Engineer: A tyrosine on one of the target's helices stands out at this site, with binder side chains gathered around it. The target is a NIPSNAP family containing protein from Actinomadura, and the design is a 79-residue minibinder.

Target sequence: MTGVLDTVVLPEPTVEMWLRRWRGEYLPGARERGLRFERMWRCYTGPEQVTVYLLWSLQTAYDFYAMRAAAAADPSVTEFWAATDALAHDRERRVLEEVPCPAG

Starting binder: SEEEEAKIFMLLDFIVEKLGVSEEELDEILDDKDDSPLEAFLKEHEPELKSYFGKGITPENFAAIRELFPIYKNMGRNF

A model of the two together, with the target as the first chain:
């Protein structure tokens, strides 16, 4: 299983608007491209600053690169991240390899 | 094959992200007229490649690397 972690550092007043845009403009297409949404967190990380963490998964590395190729062909993906960059202090996407966790 | 294609993309990601090689520098290394720059590059980084992949990349993969690199570049970073 391949994990994908998005980190988006936002001014606090923009967080609710960004979440609405993410849900409406990015999430449906991301699912169609094979990203399975797992979980979201948020955390205060400075004065009037909130970092949003979004965890996704895919079954294989091939699915990850197929998803990237499909995203490159969809201009709404570029538009969404450009709009995010106009609001965010920073953002990052990390690709993660699953490590089985011992019980207890 | 899909498995081989994914492995080549993972290798390219490793070279760009972990080894810090720019796409422009990689373009020069992957000149389709000559295997020597690619061979020298892989030999130079053999310890890191073996540490992360468990085995080195062989000359049999060179044509696939050259074929897939333009596709890799077109994937971009906004996905």

How do they meet?

Analyst: That tyrosine is target Tyr65. The binder's first helix lies against it and against target Ala61, Tyr62 and Arg68. The fourth helix also meets Tyr65 and Arg68, and the tail beyond it reaches target Tyr26, Trp81, Arg91 and Arg93. All structures and binding effects here are inferred by computation, not observed.

Engineer: Each binder mutant is made from the incumbent, the best design so far, and compared with it. What does p.Phe9Val do?

Analyst: Phe9, on the first helix, rests against target Tyr65. The mutation is predicted to destabilize the complex greatly, and no reliable pose emerges. A short, branched valine probably cannot replace the broad surface that a ring offers the tyrosine.

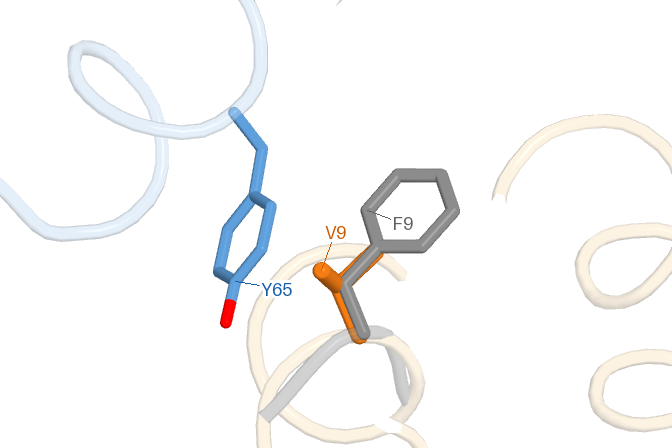
Close-up of p.Phe9Val beside target Tyr65, with the old side chain gray, the new one orange and the target blue. Dashes in these pictures mark polar contacts in a single prediction; the text follows the consensus of the predictions, so the two can differ.

Engineer: What about p.Glu5Ser with p.Ala6Leu?

Analyst: In the same helix, Glu5 grazes target Tyr62, while Ala6 sits against target Ala61 and Tyr62. The pair is predicted to destabilize the complex severely, leaving the binder's placement uncertain. Leucine may be too bulky for alanine's space, though the serine could share the blame.

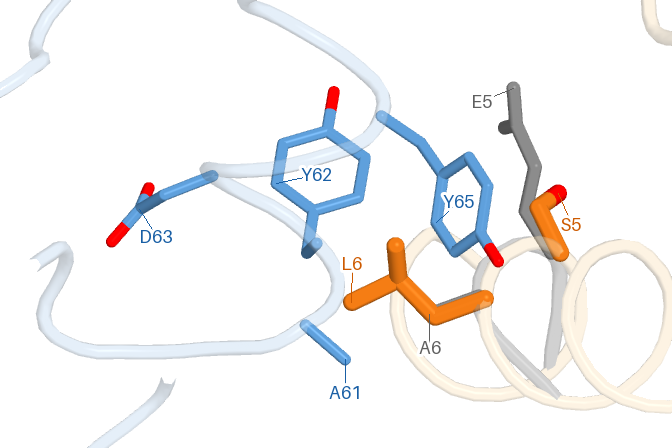
Mutations p.Glu5Ser and p.Ala6Leu, with target Ala61, Tyr62, Asp63 and Tyr65.

Engineer: And p.Phe9Leu with p.Asp13Tyr?

Analyst: Both original residues touch target Tyr65. Asp13, a helical turn beyond Phe9, also hydrogen-bonds to it and forms a salt bridge with target Arg68. This mutant is predicted to destabilize the complex greatly. Its contacts cannot be trusted, but losing both the ring at position 9 and the charge at 13 is a plausible cause.

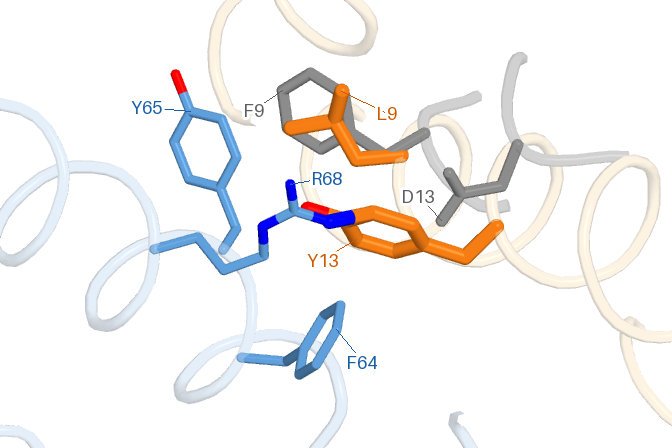
Mutations p.Phe9Leu and p.Asp13Tyr, with target Phe64, Tyr65 and Arg68.

Engineer: Suppose p.Asp13Tyr comes with p.Phe9Asn instead?

Analyst: The same contacts with target Tyr65 and Arg68 are at stake, and a large destabilization is again predicted, with no dependable pose. Neither a greasy nor a polar residue at position 9 works alongside binder Tyr13, whose own effect remains unseparated.

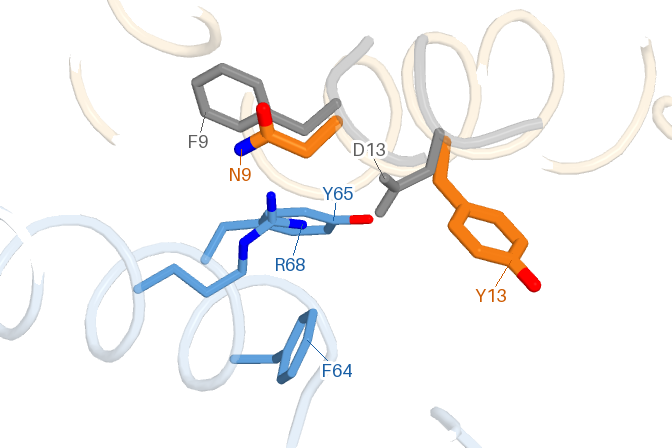
Mutations p.Phe9Asn and p.Asp13Tyr, with target Phe64, Tyr65 and Arg68.

Engineer: How do p.Glu2Lys and p.Leu19Gly fare?

Analyst: Glu2 leans on target Tyr62, while Leu19, at the far end of the first helix, has no lasting target contact. Together the mutations are predicted to destabilize the complex, and the binding geometry becomes unclear. The charge reversal may matter, or the flexible glycine may loosen the helix.

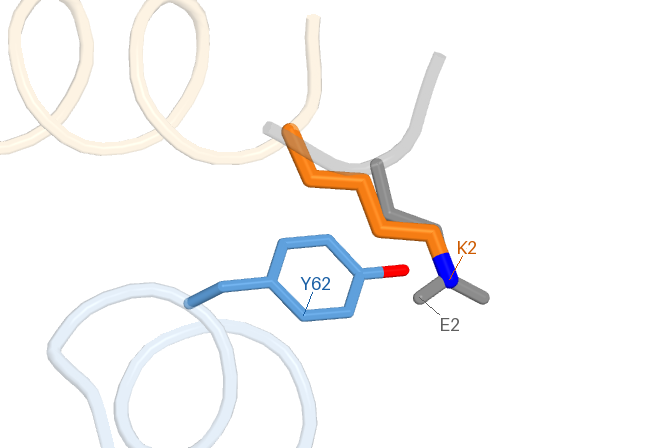
Mutation p.Glu2Lys beside target Tyr62.

Engineer: What happens with p.Phe9Tyr?

Analyst: This adds a hydroxyl to the ring that meets target Tyr65. It is predicted to stabilize the complex, so the mutant becomes the incumbent. Tyr9 lies against the same partner, presumably preserving the aromatic packing that valine cannot supply. No new hydrogen bond appears, so the contacts leave the gain itself unexplained.

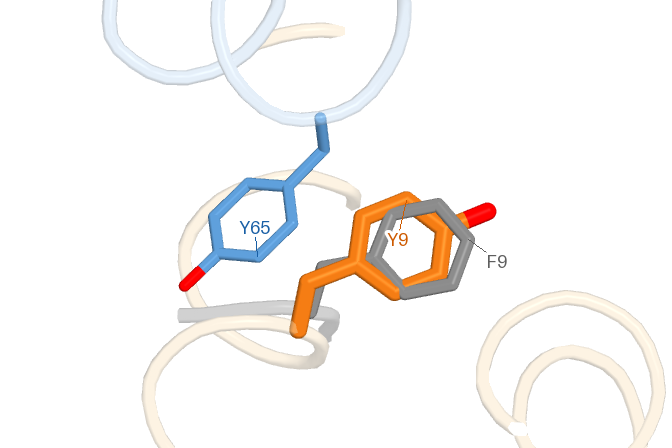
Mutation p.Phe9Tyr beside target Tyr65.

Engineer: What of p.Met75Asp with p.Gly76Ser?

Analyst: Met75, on the fourth helix, lies across target Tyr65, Arg68 and Ala69, and Gly76 in the tail makes a backbone hydrogen bond to that arginine. These changes are predicted to destabilize the complex sharply, and yield no credible arrangement. Short, charged aspartate seems a poor substitute for methionine's nonpolar reach, and serine may restrict a backbone shape that glycine allows.

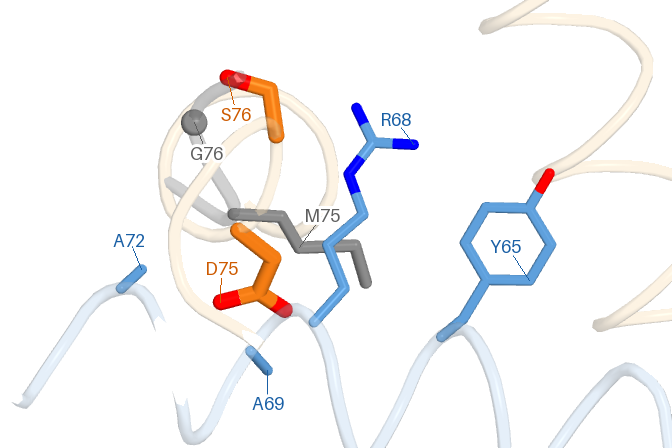
Mutations p.Met75Asp and p.Gly76Ser, with target Tyr65, Arg68, Ala69 and Ala72.

Engineer: And p.Met10Gln with p.Leu19Ile?

Analyst: On the first helix, Met10 touches target Tyr65, and Leu19 has no regular partner on the target. Predicted stability is essentially unchanged, so neither mutation is kept. Gln10 still meets the tyrosine and Ile19 stays out of the interface. Glutamine's similar length may let it stand in for methionine here.

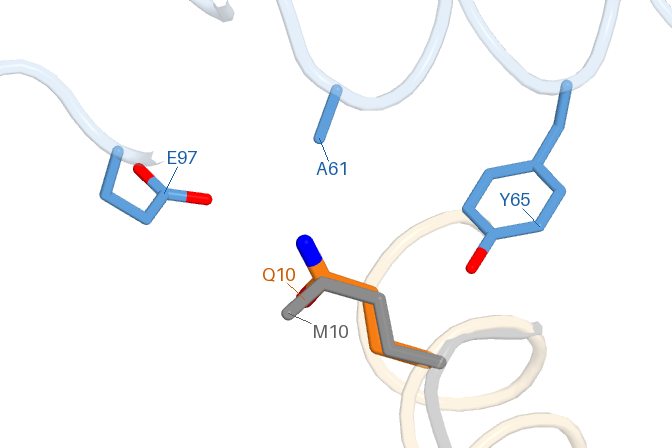
Mutation p.Met10Gln, with target Ala61, Tyr65 and Glu97.

Engineer: How about p.Met75Glu with p.Phe79Tyr?

Analyst: Met75 covers target Tyr65, Arg68 and Ala69. Phe79, the binder's terminal residue, nestles among target Phe64, Met67, Arg68 and Arg93, with backbone hydrogen bonds to target Tyr26 and Arg93. The combination is predicted to destabilize the complex greatly.

Glu75 gains a salt bridge to target Arg68 but loses Tyr65 and Ala69, while Tyr79 keeps the backbone bonds and loses target Met67. Contacts along the first helix shift too: it releases target Ala61 and Tyr62 and picks up Ala66, Arg68 and Ala69. A new salt bridge apparently cannot make up for the disturbed packing, though either mutation could be responsible.

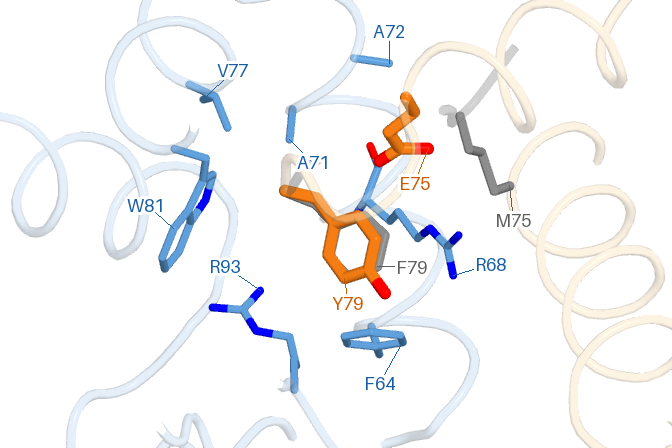
Mutations p.Met75Glu and p.Phe79Tyr, with target residues including Phe64, Arg68, Trp81 and Arg93.

Engineer: What do p.Glu5Trp and p.Met75Ser do?

Analyst: In the incumbent, Glu5 rests on target Tyr62, and Met75 spans target Tyr65, Arg68 and Ala69. A large destabilization is predicted, without a trustworthy pose. Serine is probably too small to fill methionine's place, and tryptophan may add crowding.

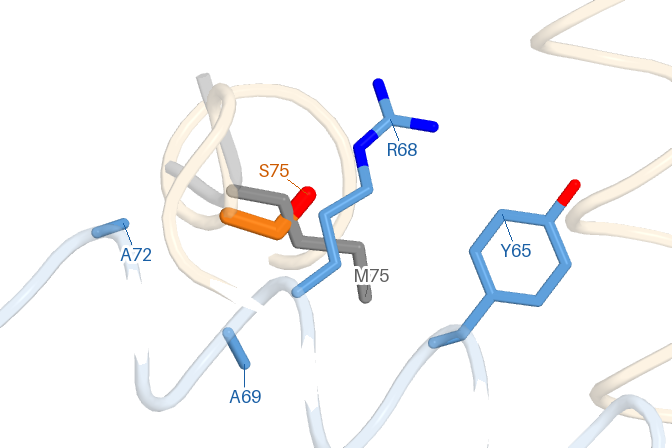
Mutation p.Met75Ser, with target Tyr65, Arg68, Ala69 and Ala72.

Engineer: And p.Tyr72Ile with p.Gly76Asp?

Analyst: Binder Tyr72, on the fourth helix, only brushes target Arg68, to which the Gly76 backbone hydrogen-bonds. The mutant is predicted to destabilize the complex severely, and its contacts are unresolved. Placing an acid near an arginine is evidently not enough. As with serine, the tail may miss glycine's flexibility, but both replacements come with a second mutation.

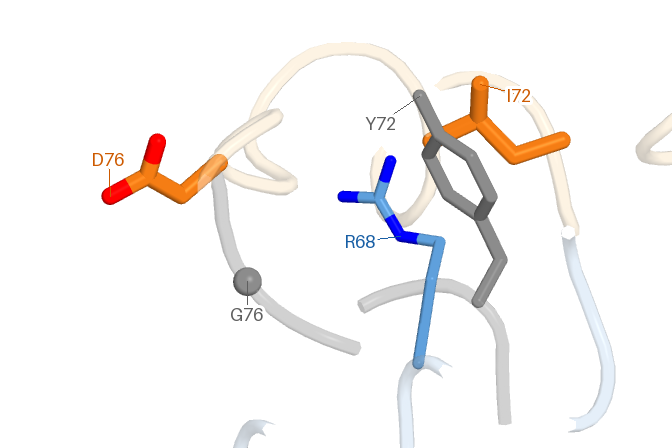
Mutations p.Tyr72Ile and p.Gly76Asp beside target Arg68.

Engineer: What about p.Tyr9Ala with p.Asn74Lys?

Analyst: Tyr9 presses against target Tyr65, whereas Asn74 on the fourth helix makes only glancing contact with target Ala72. This pair is predicted to destabilize the complex greatly, with no settled binding mode. Removing the ring is the likelier cause, given the result for valine alone, although lysine may contribute.

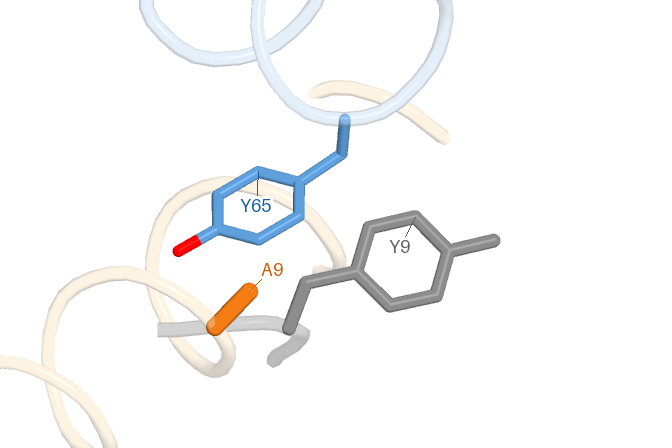
Mutation p.Tyr9Ala beside target Tyr65.

Engineer: How does p.Glu5Tyr do?

Analyst: Glu5 lies against target Tyr62. Tyrosine there is predicted to destabilize the complex. Tyr5 keeps that same partner, so the contacts offer no clear reason, but bringing one ring up to another does not automatically help.

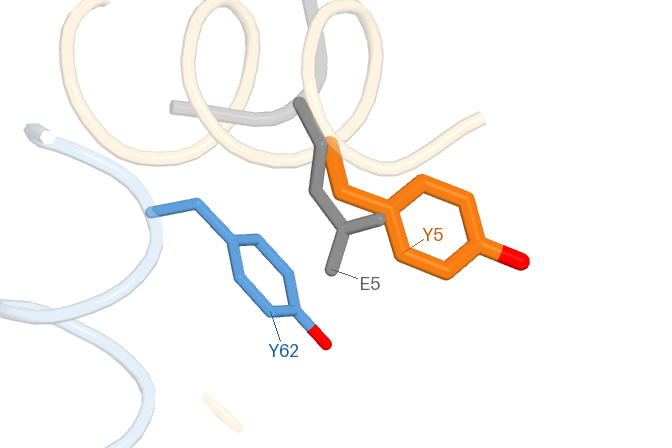
Mutation p.Glu5Tyr beside target Tyr62.

Engineer: And p.Met75Gln with p.Phe79Thr?

Analyst: Both old side chains touch target Arg68, with Met75 also on target Tyr65 and Ala69, and Phe79 on target Phe64, Met67 and Arg93. Replacing them is predicted to destabilize the complex sharply, and the binder cannot be placed with confidence. Lost nonpolar packing is a reasonable guess, without singling out either position.

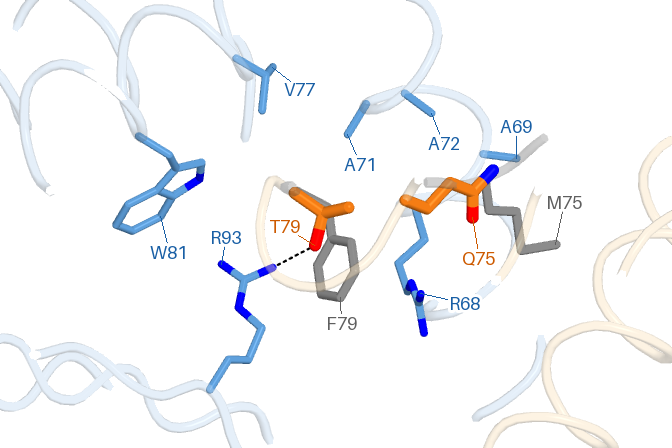
Mutations p.Met75Gln and p.Phe79Thr, with target residues including Arg68, Ala69, Trp81 and Arg93.

Engineer: What comes of p.Glu28Lys with p.Phe79Ser?

Analyst: Glu28, on the second helix, makes no persistent target contact. Phe79 has the packing just described, plus its backbone bonds to target Tyr26 and Arg93. The mutant is predicted to stabilize the complex, and both changes join Tyr9 in the incumbent.

Ser79 gives up target Phe64 but still touches Met67 and Arg68 and keeps the backbone bond to Tyr26. It also hydrogen-bonds to target Arg93, plausibly through its hydroxyl. Lys28 remains outside the interface, though it could act through charge or the fold, so credit cannot be divided. The terminal ring looks dispensable, which casts more suspicion on position 75 in the earlier pairs.

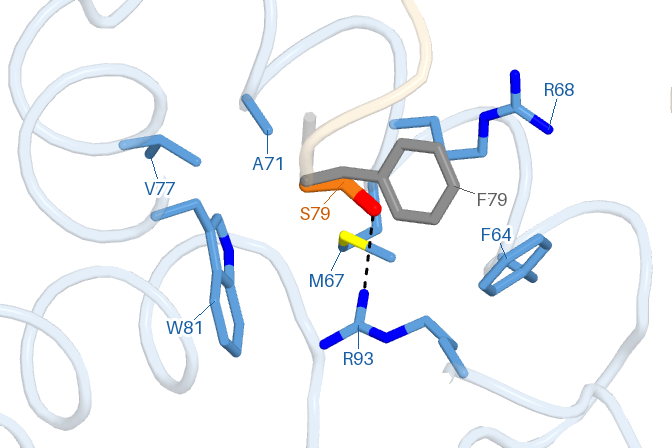
Mutation p.Phe79Ser, with target residues including Phe64, Met67, Arg68 and Arg93.

Engineer: How about p.Glu2Asp with p.Met75Ile?

Analyst: Glu2 meets target Tyr62, and Met75 meets target Tyr65, Arg68 and Ala69. These substitutions are predicted to destabilize the complex. Asp2 retains its partner, while Ile75 holds the arginine and alanine but no longer reaches target Tyr65. That suggests methionine's length matters as well as its nonpolar character, though the shorter acid may also cost something.

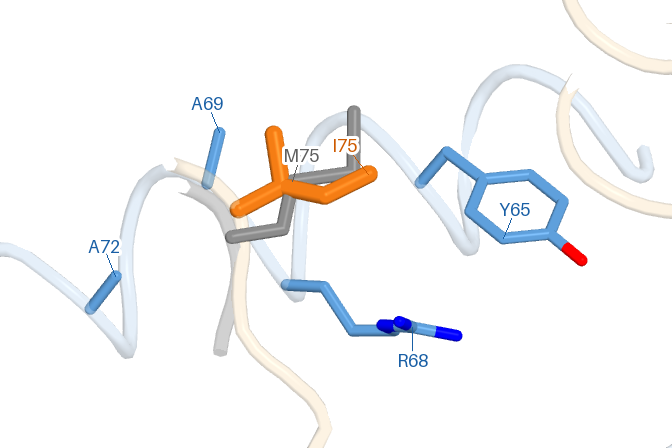
Mutation p.Met75Ile, with target Tyr65, Arg68, Ala69 and Ala72.

Engineer: And p.Met10Gln with p.Leu30Val?

Analyst: Met10 rests on target Tyr65, and Leu30 sits in a loop with no consistent target contact. The pair is predicted to stabilize the complex, and both mutations enter the incumbent. Gln10 keeps the tyrosine contact and Val30 gains none, so the contacts do not explain it. Glutamine's earlier pairing is neutral, which hints at a loop effect, but the incumbent has also changed since then.

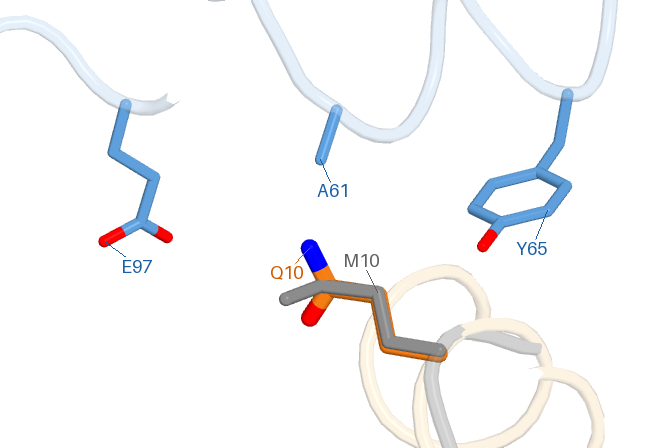
Mutation p.Met10Gln near target Ala61, Tyr65 and Glu97.

Engineer: What do p.Asp34Ser and p.Ile71Ala do?

Analyst: Neither Asp34, in a loop, nor Ile71, on the fourth helix, steadily engages the target. The mutations are predicted to destabilize the complex. The replacements make no lasting contact either, so the cause is probably indirect, perhaps weaker internal support for the helix carrying binder Met75.

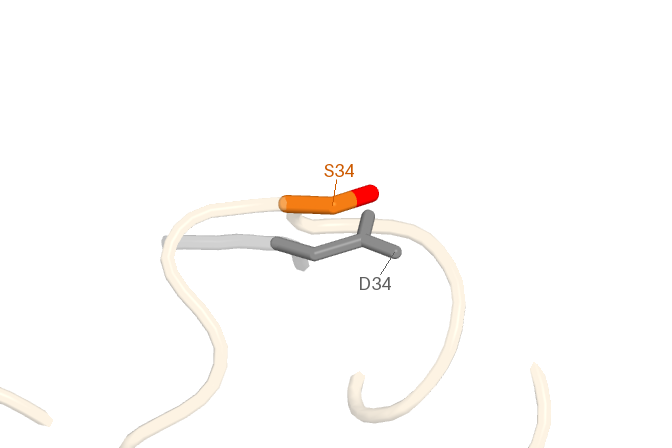
Mutation p.Asp34Ser, with no target residue near enough to draw.

Engineer: What about p.Glu23Val?

Analyst: Glu23 is on the second helix, without a regular target partner. The mutation is predicted to leave the complex about as stable as before, and the incumbent stays. Val23 is also outside the interface, which may be why it is tolerated.

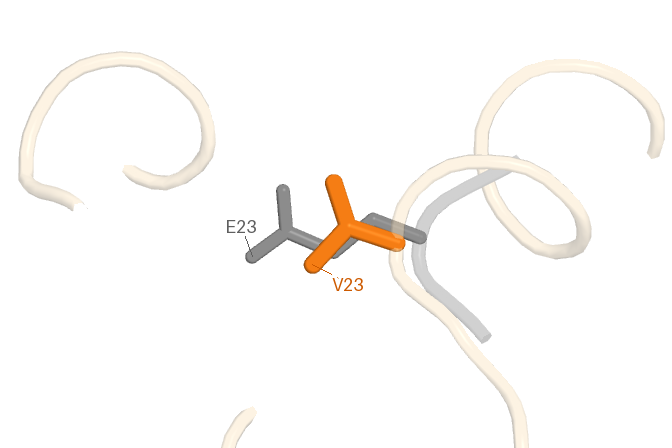
Mutation p.Glu23Val, with no target residue near enough to draw.

Engineer: Which design comes out best overall?

Analyst: The one carrying p.Phe9Tyr, p.Met10Gln, p.Glu28Lys, p.Leu30Val and p.Phe79Ser. Together these are predicted to stabilize the complex greatly relative to the start, and the interface is modelled with confidence.

Final binder: SEEEEAKIYQLLDFIVEKLGVSEEELDKIVDDKDDSPLEAFLKEHEPELKSYFGKGITPENFAAIRELFPIYKNMGRNS

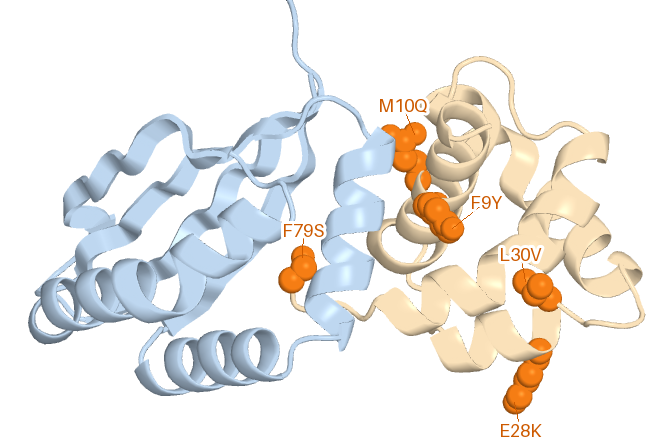
The whole final complex, with the target pale blue, the binder pale orange and side chains that differ from the start as orange spheres.

Engineer: So what does this target want from a binder?

Analyst: The predictions favor surrounding target Tyr65 and Arg68. On the binder, that means an aromatic ring at position 9, preferably tyrosine, with glutamine or methionine at 10. It also appears to mean aspartate at 13 to bond with both target residues, a long, flexible methionine at 75 to span them, and glycine at 76, although those preferences rest on paired mutations.

Near target Ala61 and Tyr62, the favored design keeps a small alanine at 6 and glutamates at 2 and 5. In the tail, Asn78, never varied, touches target Trp81 and hydrogen-bonds to Arg91, while a small polar serine at 79 can bond with target Tyr26 and Arg93. Binder Lys18 and Arg77 sit close to the like charges of target Arg94 and Arg68, respectively, at an untested cost.

The predictions argue against removing the ring at 9 or putting one at 5. With less certainty about each individual change, they also disfavor adding bulk at 6, replacing Asp13 or Gly76, and using a shorter or polar side chain at 75.